# Antibody variants against a helical patch of 6-pyruvoyl tetrahydrobiopterin synthase

A largely helical surface that mixes charged side chains with nonpolar patches poses an awkward problem: a binder must cover the nonpolar parts without stripping water from charges it cannot pair. An antibody Fv faced such a site on 6-pyruvoyl tetrahydrobiopterin synthase from Ditrysia. All structures and effects on binding described here were computed, and none was tested experimentally.

Target sequence: MSSLPIVSIIRRETFSSAHRLHSPFLSDEENKKVYGKCNNPNGHGHNYVVLVTVKGPVDPQTGMVMNITDLKKYIKTAILEPLDHKNLDNDVPYFKTMASTTENVAIYVWDQLQRIMEKPQLLHEVKILETEKNHVVYRGGNTYSRKKPDSSCHRSHVSHEVSSDSD

Starting Fv: VH: QITLKESGPTLVKPTQTLTLTCTFSGFSLTRGLIAVSWIRQPPGKALEWLASILGLDIKSNNPSLKSRLTVTKDTSKNQVVLTMTNMDPVDTATYYCARADLYYEISLAIDVWGQGTLVTVSS VL: DIQMTQSPSSLSTSVGDRVTITCRASQGVNYQLAWYQQKPGKAPKLLIYAAKNLHSGVASRFSGSGSGTDFTFTISSLQPEDVATYFCQQGLGLHLTFGQGTKLEIK

This is the structural model for those sequences.
């Protein structure tokens, strides 16, 4: 029997959040050195773009991987409601103990979608554009928890995938 | 203080439809990442999840029972209603409604349970 | 669906002993696992969420660890009031599955 075609669908949404890059694991001097301007105590904001990719077989009866209305609802619930027009550090409990780097925002979004999607295995990728030039990609998987975040959270502006641990 | 209470019939005949109401206080299902779940436990046996409803009307039903289950909410009354069709003696169990706050916890952990209501299905 | 397999099914031990219960998921659940205590005739009580985090008001002798598919629950020093059945639970996709339970007794 033939297999069903595998297709990705992508939905783009935007949200606006304020934050400060500050690690509770670093001294004030280390924070200032690592994050520079982004460590300003008054914070700063971004208009984030989030791209959620769902990948799976096309249902032969419906012609869909997932109903786009459902994907819209997942994104509203997991991303827009908790993050839009919020201060990430003050309004989102996750970021009280985690630096609100774009990498950690991508991980947060992935985890929230995994909790509420009916078929979490269909979630393929979360891409976040912090600016038009600074992108982060997360595809889930390995060992975010790595037993403990021994290393400091360091912020760099890169456009690359953050889907695997470094070896 | 957050509470949930199950109400409905305690005795149901085979083939009848069971309707249980969960009335809760101390939280709302109008917005946010709050889930209410229905879970049952046959006497002396493991817990079995039936259905969940999230505050933004995202629903999930146990696929082994999906054709028999309907879950709805009435946010103005702080109620979630479970309907289960075609009851059978094997459905005899204590039925719980329960809450998870997904905004503050990254896992779907149930932090508040109702007291439960025993529903017996027999002739 | 994701099956949760607990081990052991029952355990009898002495006050003050360390108790270890394991839970295995049939597929990865990341850290999205909870542990509950249930006493006869009562609703379950949440002890551990997100694999390792102690729920508010829960005694520090309880702990959890693991990620992915293999999880461990520990009571560091068993107390008489800990006699109960313990369950693990995962909830990916709003689809909850529970372990079969471990009945804990004191010798």
């Amino acid at each position: 029997m033939s297999s069903l075609p595998i297709v990705s669908i992508i939905r783009r949404e935007t949200f606006s959040s304020a934050h400060r890059l500050h690690s509770p694991f670093l001294s004030d001097e280390e924070n200032k050195k690592v994050y520079g301007k982004c460590n300003n105590p008054n914070g700063h904001g971004h208009n984030y773009v989030v791209l959620v990719t769902v990948k799976g077989p096309v249902d032969p009866q419906t012609g869909m991987v997932m109903n786009i209305t459902d994907l819209k609802k997942y994104i509203k619930t997991a991303i827009l409601e908790p993050l839009d027009h919020k201060n990430l550090d003050n309004d989102v409990p996750y970021f009280k103990t985690m630096a609100s780097t774009t990498e950690n925002v991508a991980i947060y979004v992935w985890d929230q979608l995994q909790r509420i999607m009916e078929k979490p295995q269909l979630l393929h990728e979360v891409k976040i554009l912090e600016t038009e030039k600074n992108h982060v990609v997360y595809r889930g998987g390995n060992t975010y928890s790595r037993k403990k975040p021994d290393s400091s959270c360091h912020r760099s502006h890169v456009s690359h995938e953050v889907s695997s641990d470094s070896d | 203080q957050i509470t949930l209470k199950e109400s409905g019939p305690t005795l149901v005949k085979p083939t009848q439809t069971l309707t249980l109401t969960c009335t809760f206080s101390g939280f709302s299902l109008t917005r946010g990442l709050i889930a209410v779940s229905w879970i049952r436990q046959p006497p002396g046996k493991a817990l079995e999840w039936l259905a969940s409803i999230l505050g933004l009307d995202i629903k999930s039903n146990n696929p082994s029972l999906k054709s028999r289950l309907t879950v709805t909410k009435d946010t103005s009354k702080n109620q979630v209603v479970l309907t289960m069709t075609n009851m059978d003696p094997v459905d005899t169990a204590t039925y719980y409604c329960a809450r998870a706050d997904l905004y503050y916890e990254i896992s779907l952990a149930i932090d508040v349970w109702g007291q439960g209501t025993l529903v017996t299905v027999s002739s | 669906d994701i099956q949760m397999t607990q081990s052991p099914s029952s355990l009898s031990t002495s006050v003050g002993d360390r108790v270890t219960i394991t839970c295995r998921a049939s597929q990865g659940v990341n850290y999205q696992l909870a542990w509950y205590q249930q006493k006869p005739g009562k609703a379950p009580k949440l002890l551990i969420y997100a694999a390792k985090n102690l729920h508010s008001g829960v005694a520090s002798r309880f702990s959890g660890s693991g990620s992915g598919t293999d999880f461990t629950f520990t009571i560091s020093s068993l107390q008489p009031e800990d006699v109960a059945t313990y369950f693990c639970q995962q909830g990916l996709g709003l689809h909850l599955t529970f372990g079969q339970g471990t009945k804990l007794e004191i010798k």

HC and LC mark the antibody's heavy and light chains, each numbered sequentially rather than by an antibody scheme.

## Variant 1: HC Leu33→His

HC Leu33, in CDR-H1, rested against target Thr77. Changing it to histidine was predicted to impair binding severely. No reliable pose emerged, so the reason could only be inferred: a polar, rigid ring may have suited this spot less than leucine's aliphatic branch. The start remained the running best.

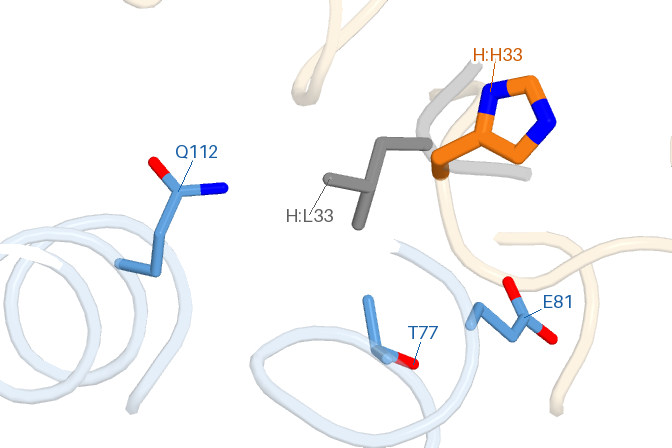
HC Leu33→His with target Thr77, Glu81 and Gln112, showing the old side chain in gray, the new one in orange and target residues in blue. The close-ups each come from a single predicted structure, whose polar contacts are dashed; the text counts only contacts that most of the models share.

## Variant 2: LC Gly93→Met

LC Gly93, in CDR-L3, hydrogen-bonded through its backbone to the backbones of target Gln114 and Arg115. Methionine brought a large predicted loss and was dropped. The antibody could not be placed with confidence. Such a close approach of main chains probably left little room for a side chain, or required torsion angles that favor glycine.

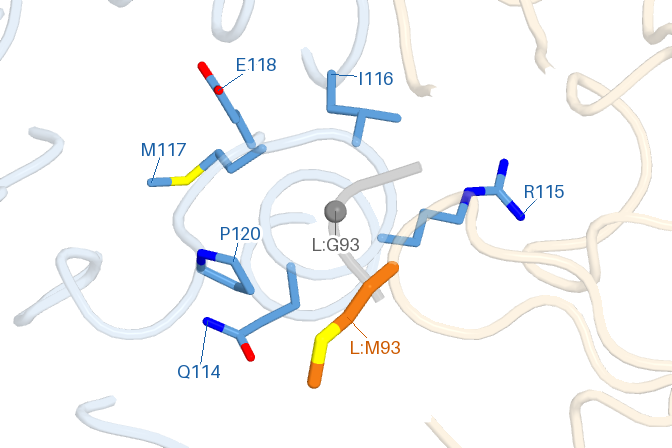
LC Gly93→Met beside target Gln114, Arg115, Ile116 and Glu118.

## Variant 3: HC Ile106→Trp

In CDR-H3, HC Ile106 lay against target Tyr94 while its backbone hydrogen-bonded to target Arg115. With tryptophan, the antibody was less likely to bind, by the model, and the start was retained. The pose was too uncertain to interpret, though the indole may have been too bulky for the space.

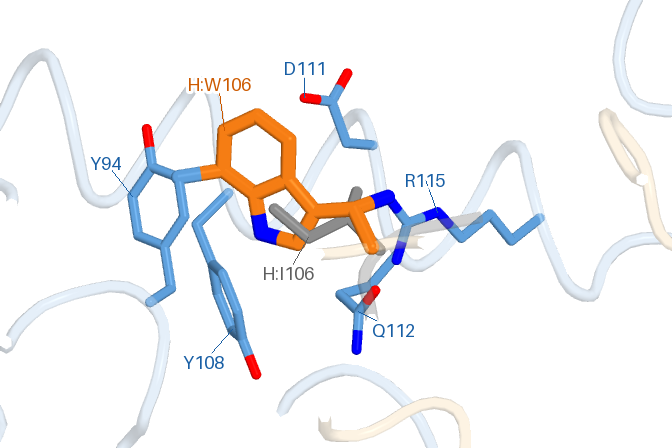
HC Ile106→Trp among target Tyr94, Tyr108, Asp111, Gln112 and Arg115.

## Variant 4: HC Tyr104→Gln + LC Lys52→Ser

HC Tyr104 touched target Pro93, whereas LC Lys52, in CDR-L2, had no lasting contact. Together, glutamine and serine were predicted to improve binding, and this variant became the running best.

The pose shifted. HC Gln104 still met target Pro93, LC Ser52 grazed target Lys147, and LC Tyr31 gained contact with target Arg146. A slimmer residue by the proline may have helped, as may removing a positive charge near a basic stretch of the target. This comparison could not separate the two.

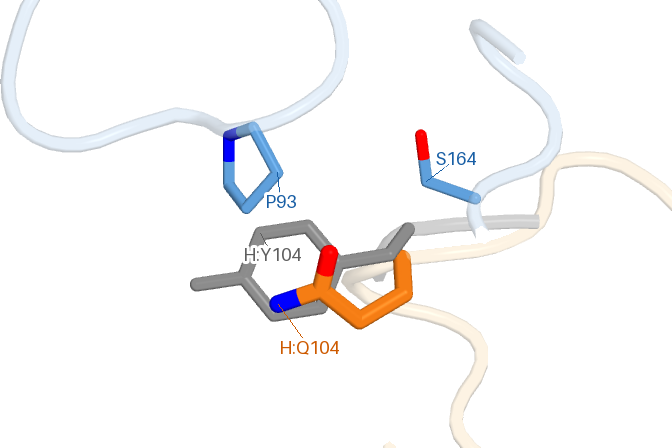
HC Tyr104→Gln near target Pro93 and Ser164, with the old binder laid onto the new pose.

## Variant 5: HC Tyr103→Leu + HC Ser107→Ala

HC Tyr103 hydrogen-bonded to target Glu81 and leaned on both it and Pro82; HC Ser107 only brushed target Arg115. The double change was predicted to diminish binding and was not kept.

HC Leu103 touched target Pro93 instead, and HC Ala107 made no persistent contact. The HC Gly32 backbone gained a hydrogen bond to target Glu81, while LC Tyr31 left target Arg146. Losing the tyrosine's bond to the carboxylate was a plausible cost, but neither change was tried alone.

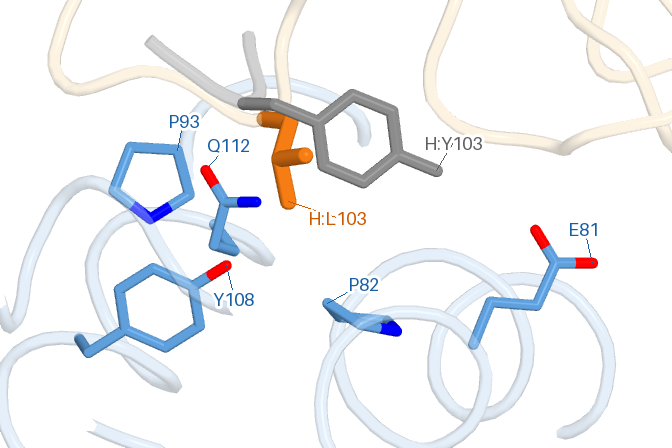
HC Tyr103→Leu with target Glu81, Pro82 and Pro93.

## Variant 6: HC Gln104→Tyr + HC Ile106→Pro

HC Gln104 sat on target Pro93. HC Ile106 contacted target Tyr94 and Arg146, and its backbone bonded to target Arg115. Restoring tyrosine while introducing proline left predicted binding about the same, so variant 4 stayed the running best.

In a shifted pose, HC Tyr104 met target Pro93, and HC Pro106 nestled against target Tyr94, Asp111 and Gln112. Both changes could have been neutral, or their effects could have cancelled.

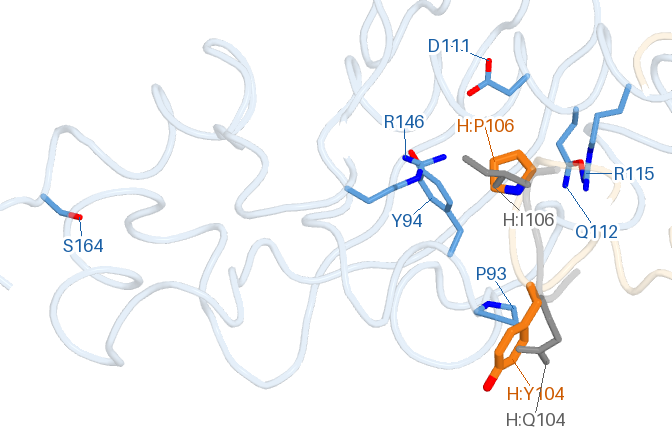
HC Gln104→Tyr + HC Ile106→Pro with target Pro93, Tyr94, Asp111, Gln112 and Arg115.

## Variant 7: HC Asp57→Pro

HC Asp57, in CDR-H2, made only glancing contact with target Lys73. The proline variant was predicted to bind far worse and was set aside. It gave no dependable pose. Since proline removes the backbone NH and restricts torsion angles, it may have distorted the loop that presented the neighboring HC Leu56 and Ile58 to the target.

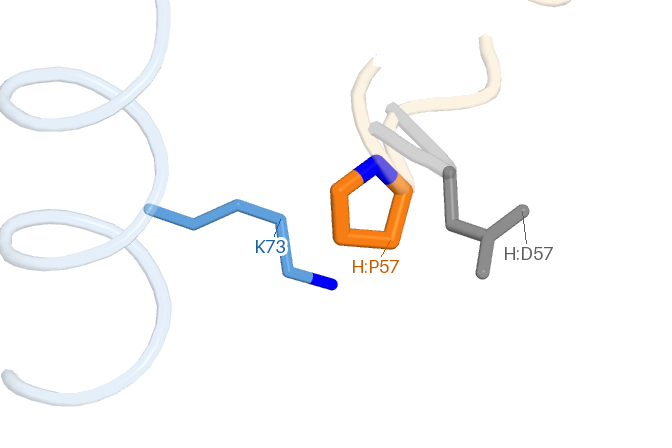
HC Asp57→Pro near target Lys73, with the variant laid onto the earlier design's pose.

## Variant 8: HC Gln104→Phe

Phenylalanine replaced HC Gln104, whose partner was target Pro93. The result was a predicted loss, and glutamine stayed.

The ring still touched target Pro93, the HC Gly32 backbone bonded to target Glu81, and LC Asn30 reached target Thr143. These added contacts did not explain the loss. A flexible polar amide may simply have suited the position better than an aromatic ring.

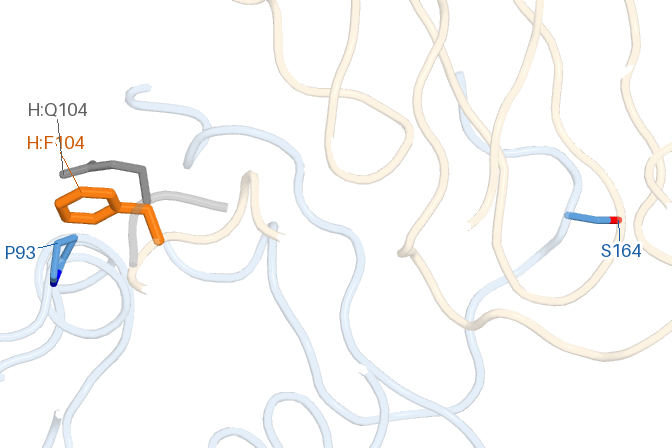
HC Gln104→Phe beside target Pro93 and Ser164.

## Variant 9: HC Ile106→Pro

This time HC Ile106, which touched target Tyr94 and Arg146 and bonded to Arg115, was changed alone. Proline was predicted to boost binding and was carried into the running best.

HC Pro106 fitted against target Tyr94, Asp111 and Gln112 and kept the backbone bond to Arg115, which proline can accept through its carbonyl. HC Glu105 gained a salt bridge with target Arg146, and LC Asn30 met target Thr143. The compact ring probably fitted where tryptophan had not, and may have steadied the loop. Variant 6 differed only by having HC Tyr104, which suggested that tyrosine had offset proline's benefit.

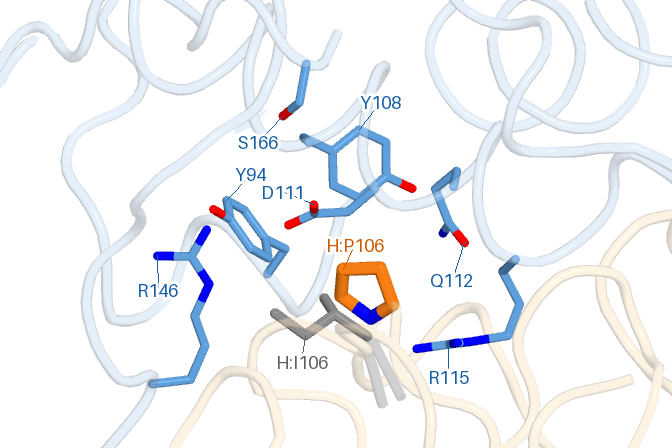
HC Ile106→Pro among target Tyr94, Asp111, Gln112, Arg115 and Arg146.

## Variant 10: LC Asn30→Arg

LC Asn30, in CDR-L1, lay against target Thr143. With arginine, the antibody was about as likely to bind, by the model, and the change was not adopted.

LC Arg30 kept that contact, formed a salt bridge with target Asp111, and hydrogen-bonded to target Tyr138 and the Gly141 backbone. HC Ile58 reached target Ile116, but LC Gly93 lost its backbone bond to target Arg115. That loss, with the cost of desolvating and ordering a long charged side chain, may have balanced the gains.

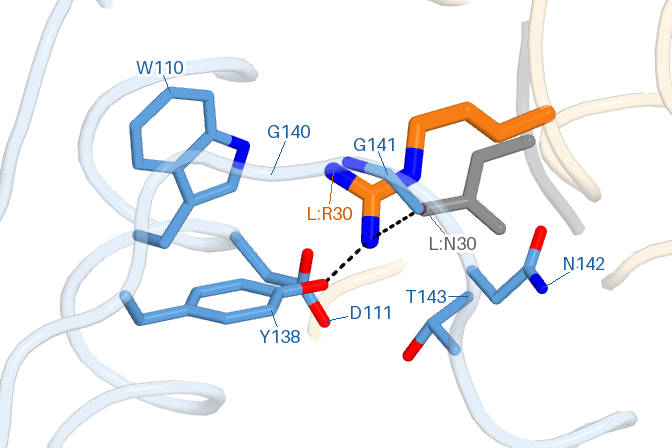
LC Asn30→Arg with target Asp111, Tyr138, Gly141 and Thr143.

## Variant 11: HC Leu108→Asp

HC Leu108 pressed against target Arg115. Aspartate was predicted to diminish binding sharply, leaving variant 9 as the running best.

A salt bridge to target Arg115 did form, but the pose moved. HC Leu102 lost its backbone bond to target Gln112, and HC Tyr103 left target Glu81 for Tyr108, while the HC Gly32 backbone picked up that glutamate. The charge pair apparently could not repay the lost nonpolar contact and the disturbance along CDR-H3.

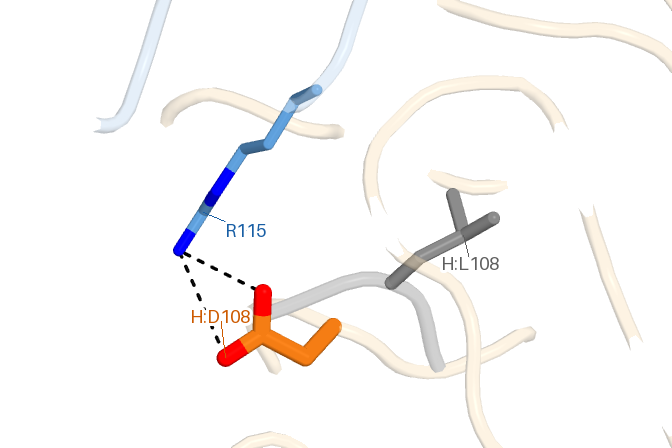
HC Leu108→Asp beside target Arg115, with the old binder laid onto the new pose.

## Variant 12: HC Glu105→Ala

HC Glu105 formed the salt bridge with target Arg146. Trimming it to alanine produced no clear predicted gain or loss, and glutamate was retained.

HC Ala105 had no stable partner. LC Asn30 and Tyr31 lost touch with target Thr143, and LC Asn53 lost its hydrogen bond to the target Arg146 backbone. These contacts seemed to contribute little overall, perhaps because water competed well for this target loop.

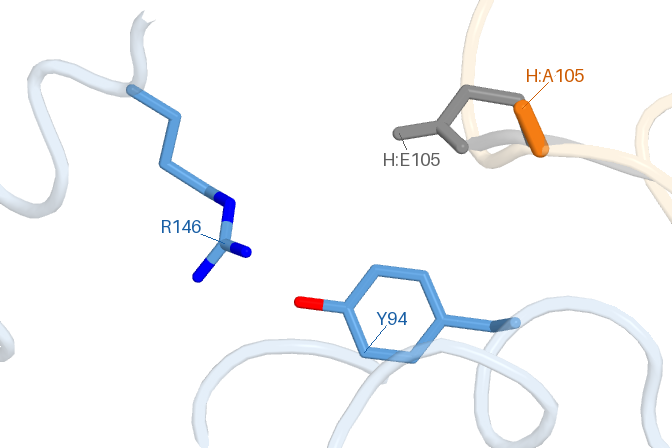
HC Glu105→Ala near target Tyr94 and Arg146.

## Variant 13: HC Glu105→Leu + LC Gln32→Phe

HC Glu105 paired with target Arg146, while LC Gln32 both touched and hydrogen-bonded to target Arg115. The variant with both nonpolar replacements was predicted to bind about equally well, so the running best stood.

The backbones of HC Leu105 and Leu102 bonded to target Arg115, LC Phe32 covered target Asp111, Gln114 and Arg115, and LC Leu92 reached target Pro120. In exchange, the salt bridge disappeared, HC Leu102 lost its bond to target Gln112, and HC Pro106 withdrew from target Tyr94 and Asp111. The trade appeared even, though the share of each change was unresolved.

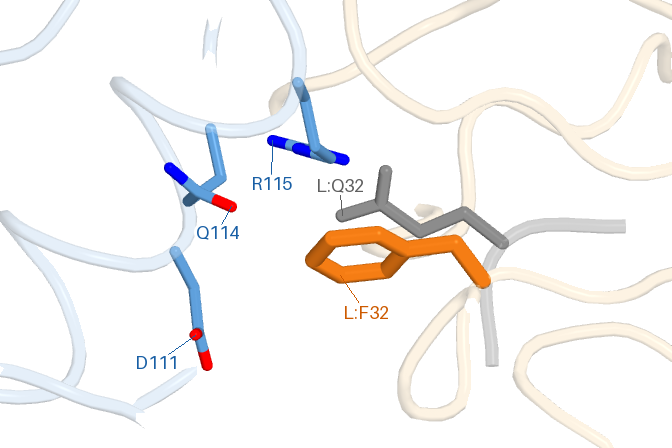
LC Gln32→Phe with target Asp111, Gln114 and Arg115.

## Variant 14: HC Ile110→Phe

HC Ile110, near the end of CDR-H3, had no sustained contact with the target. Phenylalanine brought a predicted gain and entered the running best.

The new ring also stayed clear of the target. Elsewhere, HC Ile58 met target Ile116, HC Ser60 hydrogen-bonded to target Glu118, and the LC Gly91 backbone bonded to target Arg115, while LC Gly93 gave up its bonds to target Gln114 and Arg115. The effect was presumably indirect, perhaps through altered packing between the antibody's domains.

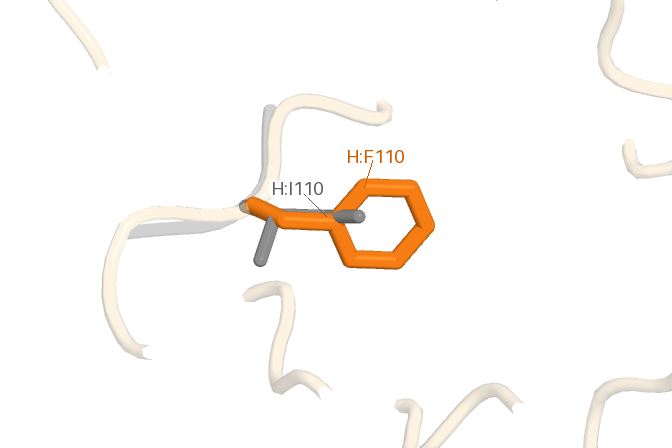
HC Ile110→Phe, with no target residue close enough to be drawn.

## The resulting design

Variant 14 was the best overall, carrying HC Tyr104→Gln + HC Ile106→Pro + HC Ile110→Phe + LC Lys52→Ser. It was predicted to bind far better than the start, and its interface was modeled with confidence.

Final Fv: VH: QITLKESGPTLVKPTQTLTLTCTFSGFSLTRGLIAVSWIRQPPGKALEWLASILGLDIKSNNPSLKSRLTVTKDTSKNQVVLTMTNMDPVDTATYYCARADLYQEPSLAFDVWGQGTLVTVSS VL: DIQMTQSPSSLSTSVGDRVTITCRASQGVNYQLAWYQQKPGKAPKLLIYAASNLHSGVASRFSGSGSGTDFTFTISSLQPEDVATYFCQQGLGLHLTFGQGTKLEIK

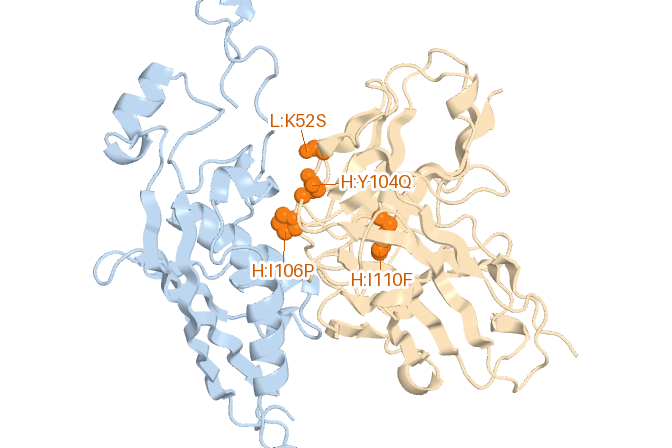
The whole final complex, with the target in pale blue, the binder in pale orange and side chains that differ from the start as orange spheres.

## What this target wants from a binder

The predictions favored aliphatic side chains over target Thr77 and Ile116, supplied by HC Leu33, Leu54, Leu56 and Ile58. Target Arg115 was the hub of the modeled interface. HC Leu102, HC Leu108 and LC Gln32 lay against it, while the backbones of HC Pro106 and CDR-L3 provided hydrogen bonds.

Within CDR-H3, the model preferred compact proline at HC 106, glutamine over an aromatic ring at HC 104, and phenylalanine behind the interface at HC 110. HC Tyr103, bonded to target Glu81, and uncharged LC Ser52 also belonged to the favored design, although both positions were varied only in paired changes. Salt bridges from HC 105 or LC 30 offered little net predicted benefit.

The predictions argued against histidine at HC 33, tryptophan at HC 106, proline at HC 57 and methionine in place of LC Gly93. They also disfavored aspartate at HC 108: beside this target arginine, a nonpolar contact served better than an opposite charge.